The target is a DUF4926 domain-containing protein from Cyanophyceae: MKAGDRVRLKQLFRPSLISTQSYRFGIVVDIVSTFYNAEVLVYLYDPNTEAIYIDETGIQAIYSFQLEEIERFE

The starting design is an 85-residue minibinder with three helices: NEKEILRLLEEADSLLFEAGKILDEAQNGKASPNALRTLEKAETQLKEIEAKLKALGASPSDMNFIRRALRQLAAIIEYVKKLAQ

The binder's third helix lies across the target's strands, meeting hydrophobic Val29, Val32 and Leu41 and the acids Asp30, Glu39 and nearby Glu69. Its first helix meets the target's loops around Leu17 and from Asp55 to Ile62. Every structure and outcome here is computed rather than measured. Each mutant is built on the current lead, initially the starting design, and compared with it.

Q: Would swapping arginine 68 to isoleucine and glutamate 78 to lysine give me a better binder? Binder Arg68 rests against target Phe13 and Phe65, hydrogen bonds to the Ser64 backbone and pairs with Glu69. Binder Glu78 touches target Val32 and Thr34.

A: No, it is predicted to be far worse. No reliable binding arrangement emerges. Isoleucine cannot replace arginine's polar interactions, a likely cost, though either swap could be responsible.

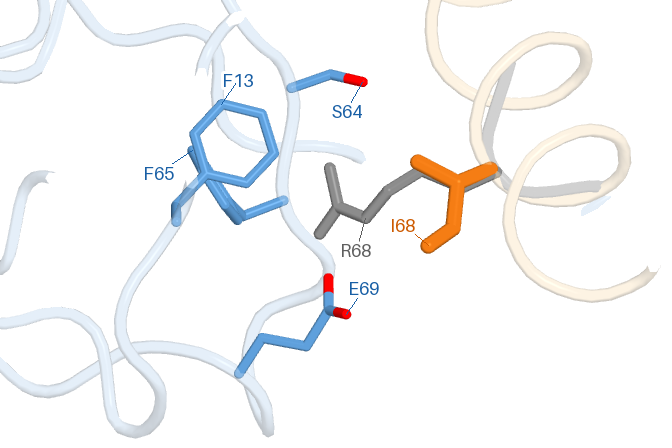
Arginine 68 to isoleucine, overlaid on the earlier pose, with the old side chain gray, the new one orange and target Phe13, Ser64, Phe65 and Glu69 blue. In every panel, a dashed line is a polar contact in that particular model; some don't hold up in repeat predictions, and the text doesn't count them.

Q: Is the mutant with phenylalanine 65 to threonine and alanine 75 to lysine stronger than the current lead? Binder Phe65 leans on target Leu17, and binder Ala75 on target Glu39.

A: No, far weaker in the prediction, with no dependable pose. Lysine beside an acid sounds attractive, but there may be no room for it, and threonine offers leucine less hydrophobic surface.

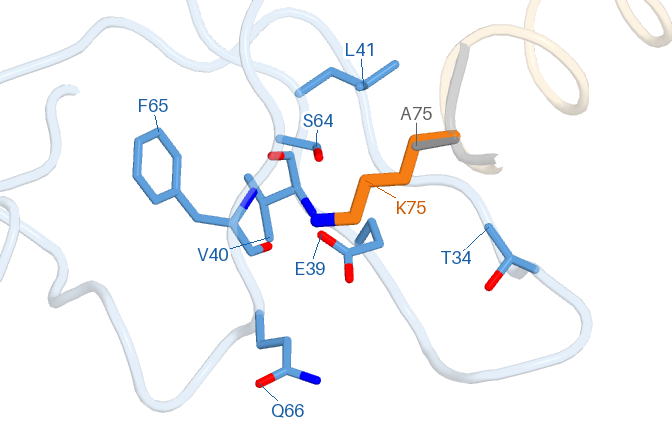
Alanine 75 to lysine, overlaid on the earlier pose near target Glu39, Leu41 and Ser64.

Q: Could you assess whether alanine 74 to glutamate and lysine 82 to methionine make this binder better or worse? Binder Ala74 touches target Thr34 and Tyr36, while binder Lys82 forms a salt bridge with target Asp30.

A: A worse binder, as modelled. Glu74 only grazes target Thr34, and Met82 settles against target Val32. That hydrophobic contact may not repay the lost charge pair and alanine's close fit.

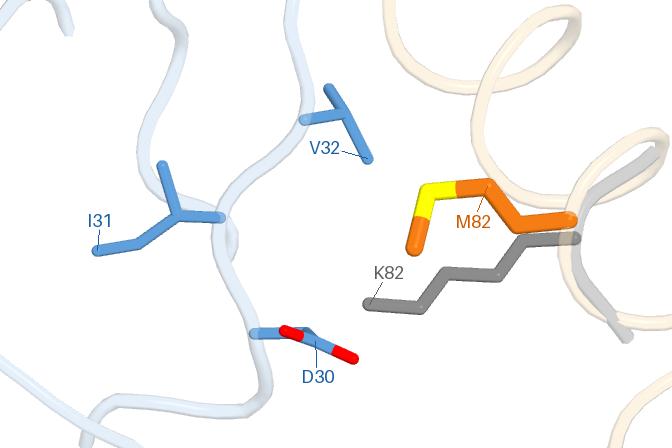
Lysine 82 to methionine, beside target Asp30, Ile31 and Val32.

Q: Would ordering phenylalanine 17 to asparagine with glutamine 72 to arginine get me a better binder? Binder Phe17 lies against target Ser16, Asp55 and Glu56, and binder Gln72 against target Tyr63.

A: Yes, a better binder is predicted, and this becomes the current lead. Asn17 touches target Thr57, while Arg72 keeps target Tyr63 and hydrogen bonds to the Ile62 backbone. Binder Lys21 gains contact with target Ile59, though binder Asp13 loosens from target Leu17. Arginine's reach may help, as may a polar residue beside an acidic loop, but the credit cannot be divided.

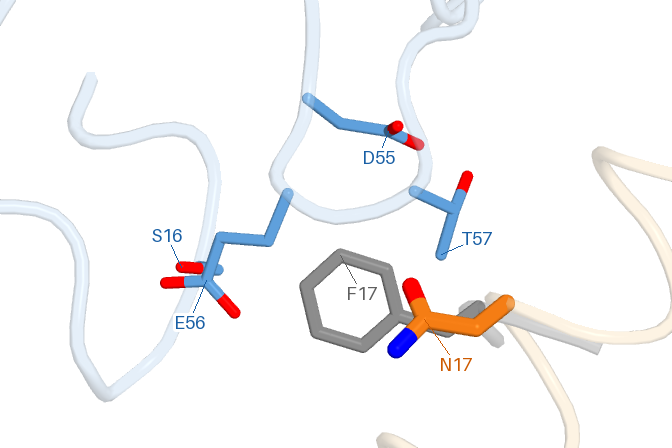
Phenylalanine 17 to asparagine, with target Ser16, Asp55, Glu56 and Thr57.

Q: Is the mutant with arginine 71 to valine and alanine 75 to glycine a stronger binder? Binder Arg71 touches target Tyr36 and Gln66 and forms salt bridges with Glu39 and Glu69. Binder Ala75 also meets target Glu39.

A: No, it is expected to be far weaker, and its placement is uncertain. Valine cannot pair with the acids, while glycine removes a packing methyl group and may loosen the helix.

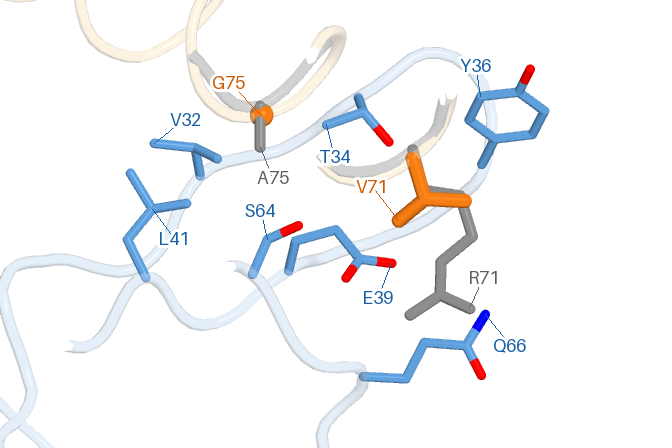
Arginine 71 to valine and alanine 75 to glycine, near target Tyr36, Glu39 and Gln66.

Q: Do alanine 74 to lysine and glutamate 78 to asparagine make the binder better or worse? Both old residues touch target Thr34, the alanine also meeting Tyr36 and the glutamate Val32.

A: Worse, by prediction. Lys74 finds no lasting partner, Asn78 keeps only target Val32, and binder Arg71 loses target Tyr36. Thinner packing around the target's Thr34 loop is a plausible cause.

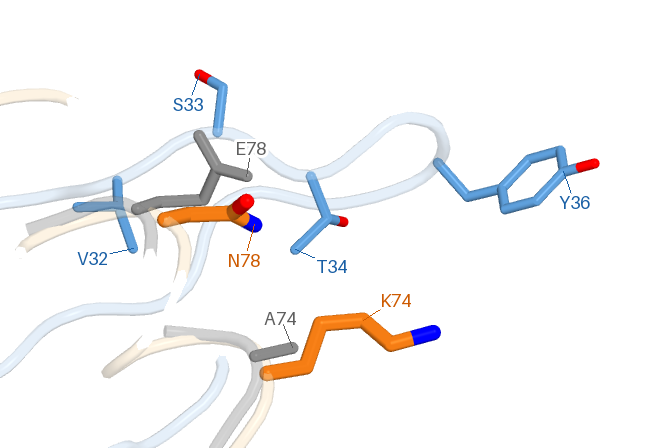
Alanine 74 to lysine and glutamate 78 to asparagine, beside target Val32, Thr34 and Tyr36.

Q: Would leucine 9 to lysine and aspartate 13 to glutamate improve on what I have now? Both binder residues only brush target Leu17.

A: Yes, the computed binding is better, and both swaps join the current lead. Lys9 and Glu13 press against target Leu17, and Glu13 hydrogen bonds to its backbone. The longer side chains probably close the gap to this loop, even though Glu13 sits near the like charge of target Glu56.

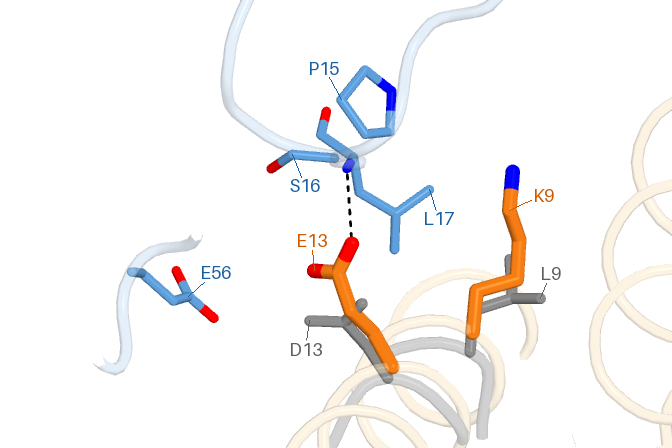
Leucine 9 to lysine and aspartate 13 to glutamate, with target Pro15, Ser16, Leu17 and Glu56.

Q: Is the mutant with leucine 70 to isoleucine and arginine 71 to glutamate stronger than the current lead? Binder Leu70 grazes target Tyr36. Binder Arg71 touches target Tyr36 and Gln66 and pairs with Glu39 and Glu69.

A: No, far weaker as modelled. Both new residues touch target Tyr36, but Glu71 faces target Glu39, and trading attraction for repulsion probably dominates. Binder Arg68 shifts from target Phe13 toward Glu39 and Gln66, and binder Asn17 loses its packing against target Thr57.

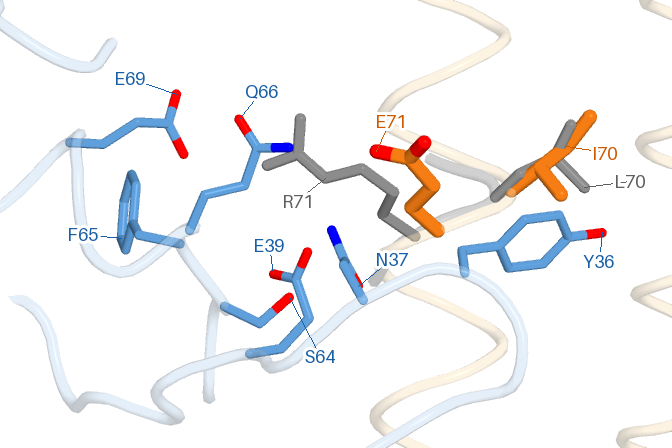
Leucine 70 to isoleucine and arginine 71 to glutamate, near target Tyr36, Glu39, Gln66 and Glu69.

Q: Could you judge whether leucine 23 to tyrosine and phenylalanine 65 to leucine help or hurt? Binder Leu23 rests on target Ile62, and binder Phe65 on target Leu17.

A: They give a far worse predicted binder. Tyr23 keeps target Ile62 and hydrogen bonds to Tyr43, and binder Ile76 also reaches target Ile62. However, binder Leu65 and Glu13 both lack contact with target Leu17. Releasing that loop seems to outweigh the gains.

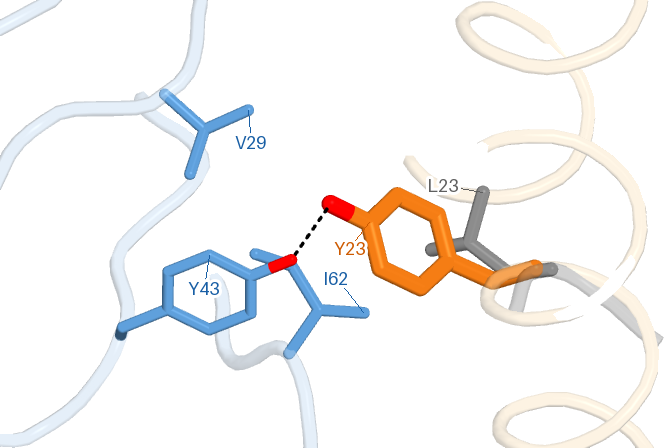
Leucine 23 to tyrosine, with target Val29, Tyr43 and Ile62.

Q: Would ordering serine 14 to arginine with asparagine 17 to histidine give me a better binder? Binder Ser14 has no regular partner, while binder Asn17 hydrogen bonds to target Glu56 and touches Thr57.

A: No, an equivalent one is predicted, so the current lead stays. Arg14 makes no lasting contact, and His17 preserves both interactions while also leaning on target Glu56. Histidine apparently does asparagine's job.

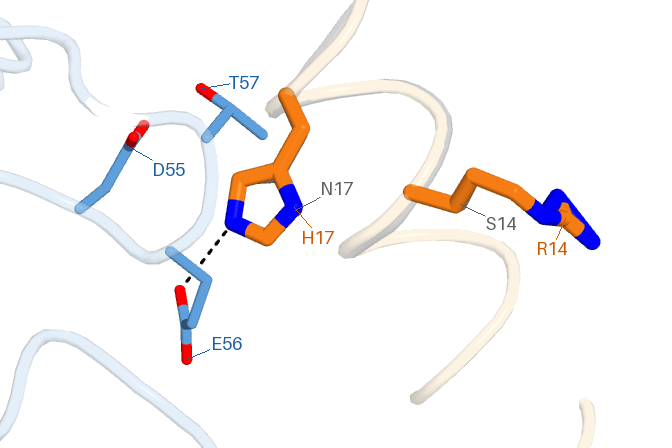
Serine 14 to arginine and asparagine 17 to histidine, with target Asp55, Glu56 and Thr57.

Q: Is the mutant with lysine 47 to isoleucine and glutamate 78 to glutamine stronger? Binder Lys47, in the second helix, brushes target Tyr36, and binder Glu78 lies on target Val32 and Thr34.

A: No, the modelled strength is about the same, and neither swap is kept. Ile47 has no steady partner, while Gln78 retains both contacts. Length and shape may matter more than negative charge at binder position 78.

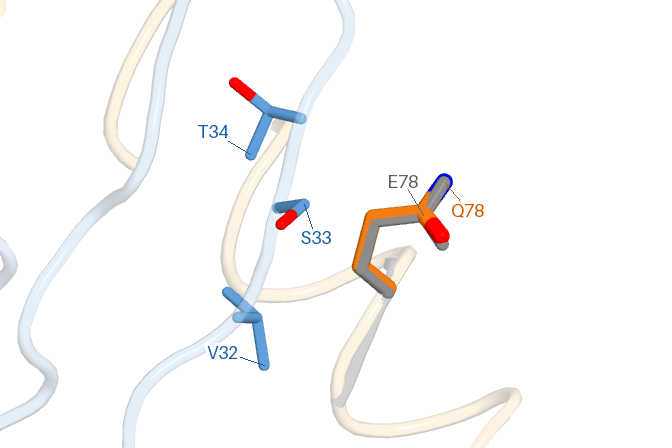
Glutamate 78 to glutamine, beside target Val32, Ser33 and Thr34.

Q: Do alanine 75 to glutamate and glutamate 78 to isoleucine turn this into a better or a worse binder? Binder Ala75 sits against target Glu39, and binder Glu78 against target Val32 and Thr34.

A: A far worse one in the prediction, which yields no convincing complex. Glu75 would probably crowd and repel target Glu39, and branched isoleucine may fit poorly where a longer side chain lay.

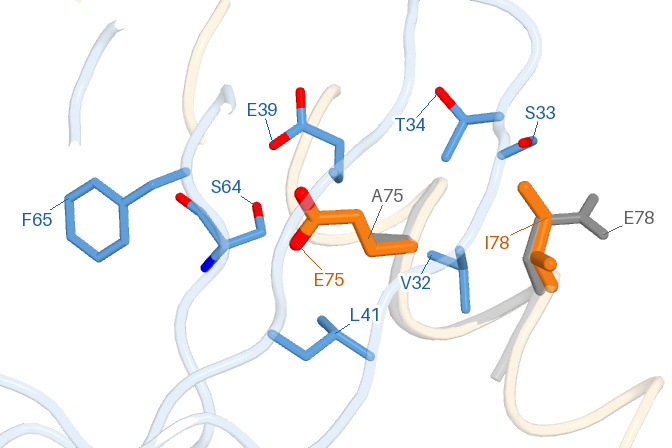
Alanine 75 to glutamate and glutamate 78 to isoleucine, overlaid on the earlier pose near target Val32, Thr34 and Glu39.

Q: Would I get a better binder from arginine 72 to aspartate and alanine 75 to leucine? Binder Arg72 bonds to the target's Ile62 backbone and touches its Tyr63, while binder Ala75 meets target Glu39.

A: No, a far worse one is expected, and no pose can be trusted. Aspartate cannot donate arginine's hydrogen bond and brings negative charge to an acidic surface. Leucine may also be too bulky.

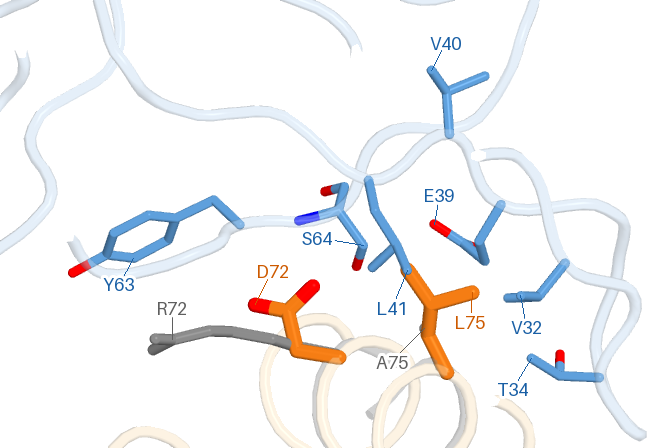
Arginine 72 to aspartate and alanine 75 to leucine, overlaid on the earlier pose near target Glu39, Leu41 and Tyr63.

Q: Is the mutant with glutamine 27 to arginine and glutamate 40 to tyrosine stronger than the current lead? Binder Gln27 skims target Val29, Tyr43 and Ile62. Binder Glu40, in the second helix, has no steady contact.

A: No, equivalent as computed, so the current lead is unchanged. Arg27 hydrogen bonds to target Tyr43 and rests on Ile62, while binder Tyr40 remains unengaged. A bond at the rim may gain little over bonding to water.

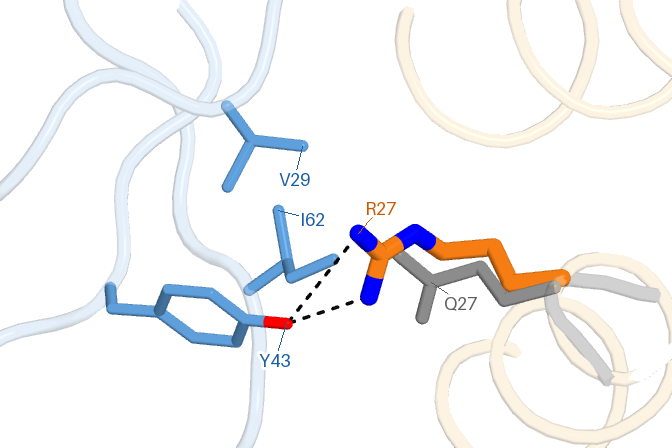
Glutamine 27 to arginine, with target Val29, Tyr43 and Ile62.

Q: Could you assess arginine 68 to glycine with arginine 71 to tyrosine: better or worse? Both binder arginines pair with target Glu69. The first also meets target Phe13, Ser64 and Phe65, and the second target Tyr36, Glu39 and Gln66.

A: Far worse, by prediction, with no well-defined placement. Removing both positive charges probably leaves the target's acids without partners, and tyrosine's ring appears to be no compensation.

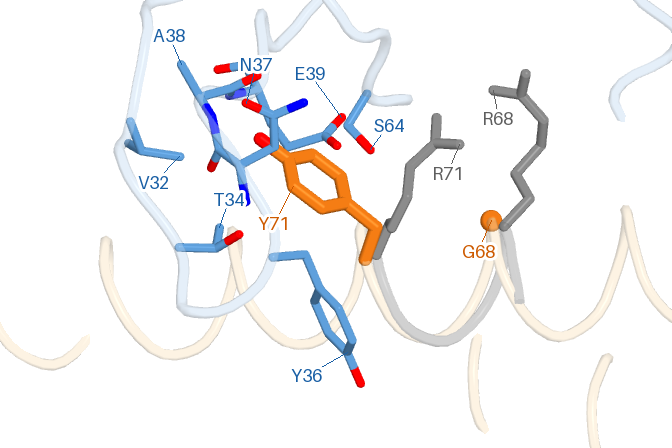
Arginine 68 to glycine and arginine 71 to tyrosine, overlaid on the earlier pose near target Tyr36, Glu39 and Ser64.

Q: Would ordering lysine 21 to methionine with alanine 74 to proline improve my binder? In the current lead, Lys21 touches target Thr57, and Ala74 touches target Thr34 and Tyr36.

A: No, the modelled binder is far worse. Met21 only brushes target Gly58, and Pro74 keeps just target Thr34. Binder Arg71 loses target Tyr36, and binder Glu13 lets go of target Leu17. Proline may distort the third helix, with effects spreading across the interface.

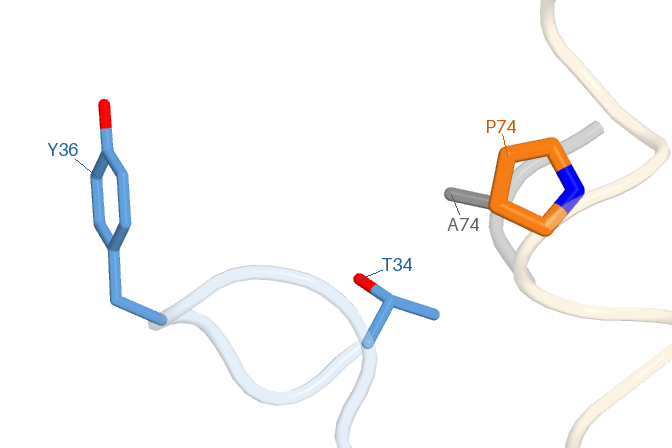
Alanine 74 to proline, beside target Thr34 and Tyr36.

Q: Is the mutant with glycine 20 to proline and lysine 82 to methionine a stronger binder? Binder Gly20 grazes target Ile59, and binder Lys82 pairs with target Asp30.

A: No, it is predicted to be far weaker. Pro20 touches target Ala61, but binder Asn17 and Asp24 lose their packing against target Thr57 and Ile59, respectively. Met82 hardly reaches target Asp30. A strained first helix probably compounds the missing salt bridge.

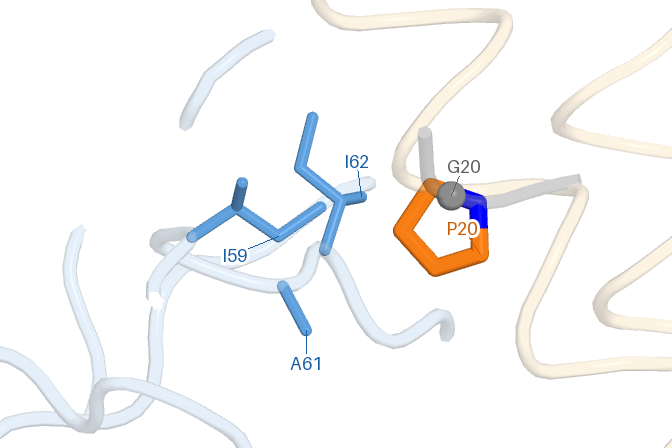
Glycine 20 to proline, with target Ile59, Ala61 and Ile62.

Q: Do lysine 21 to asparagine and lysine 82 to tyrosine make a better or a worse binder? Binder Lys21 lies against target Thr57, and binder Lys82 forms the salt bridge with target Asp30.

A: A far worse binder, as computed, without a credible pose. Every mutant that replaces Lys82 fares worse, suggesting that its charge matters, though each carries a second swap.

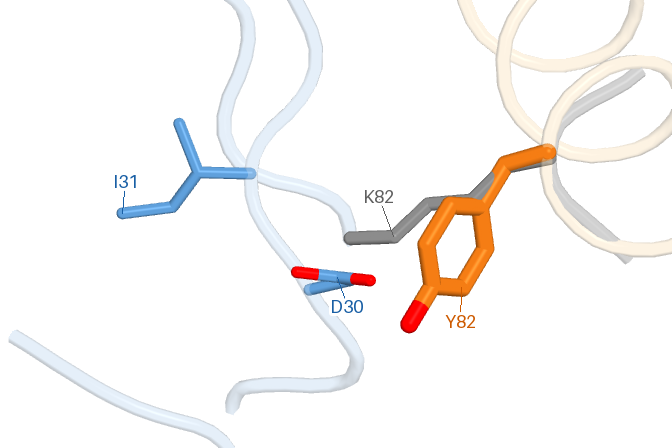
Lysine 82 to tyrosine, overlaid on the earlier pose beside target Asp30 and Ile31.

The best design overall carries leucine 9 to lysine, aspartate 13 to glutamate, phenylalanine 17 to asparagine and glutamine 72 to arginine. It is predicted to bind better than the start, with a confidently modelled interface.

Its sequence is: NEKEILRLKEEAESLLNEAGKILDEAQNGKASPNALRTLEKAETQLKEIEAKLKALGASPSDMNFIRRALRRLAAIIEYVKKLAQ

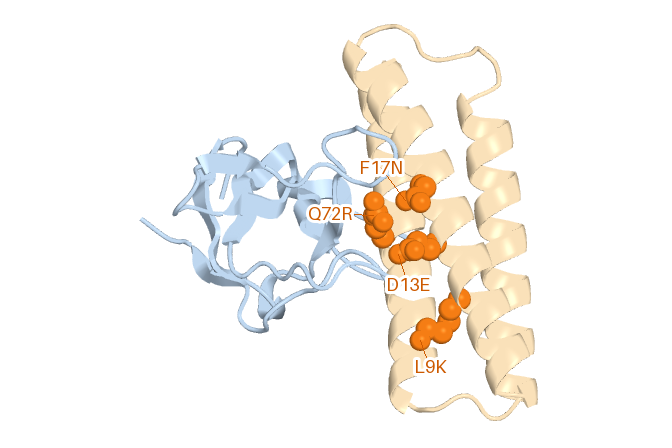
The final complex, with the target pale blue, the binder pale orange and the changed side chains as orange spheres.

Because the swaps come in pairs, lessons about single positions are inferences. On the binder's third helix, the predictions favor long, positive side chains: Arg68 and Arg71 at the target's Glu39 and Glu69 patch, Arg72 reaching the target's Ile62 backbone, and Lys82 opposite target Asp30. They favor small alanines at binder positions 74 and 75, and glutamate or glutamine at 78. Binder Tyr79 covers target Val29, Val32 and Leu41, though no mutant tests it.

Along the target's loops, the predictions favor holding Leu17 with the binder's aromatic Phe65 and long Lys9 and Glu13, and offering target Glu56 a hydrogen bond from asparagine or histidine at binder position 17. Extra bonds to target Tyr43 bring no evident gain. The changes to avoid, as modelled, are acids at binder positions 71, 72 and 75, bulk at 74 and 75, a smaller side chain at 65, and proline or new glycines within the contacting helices.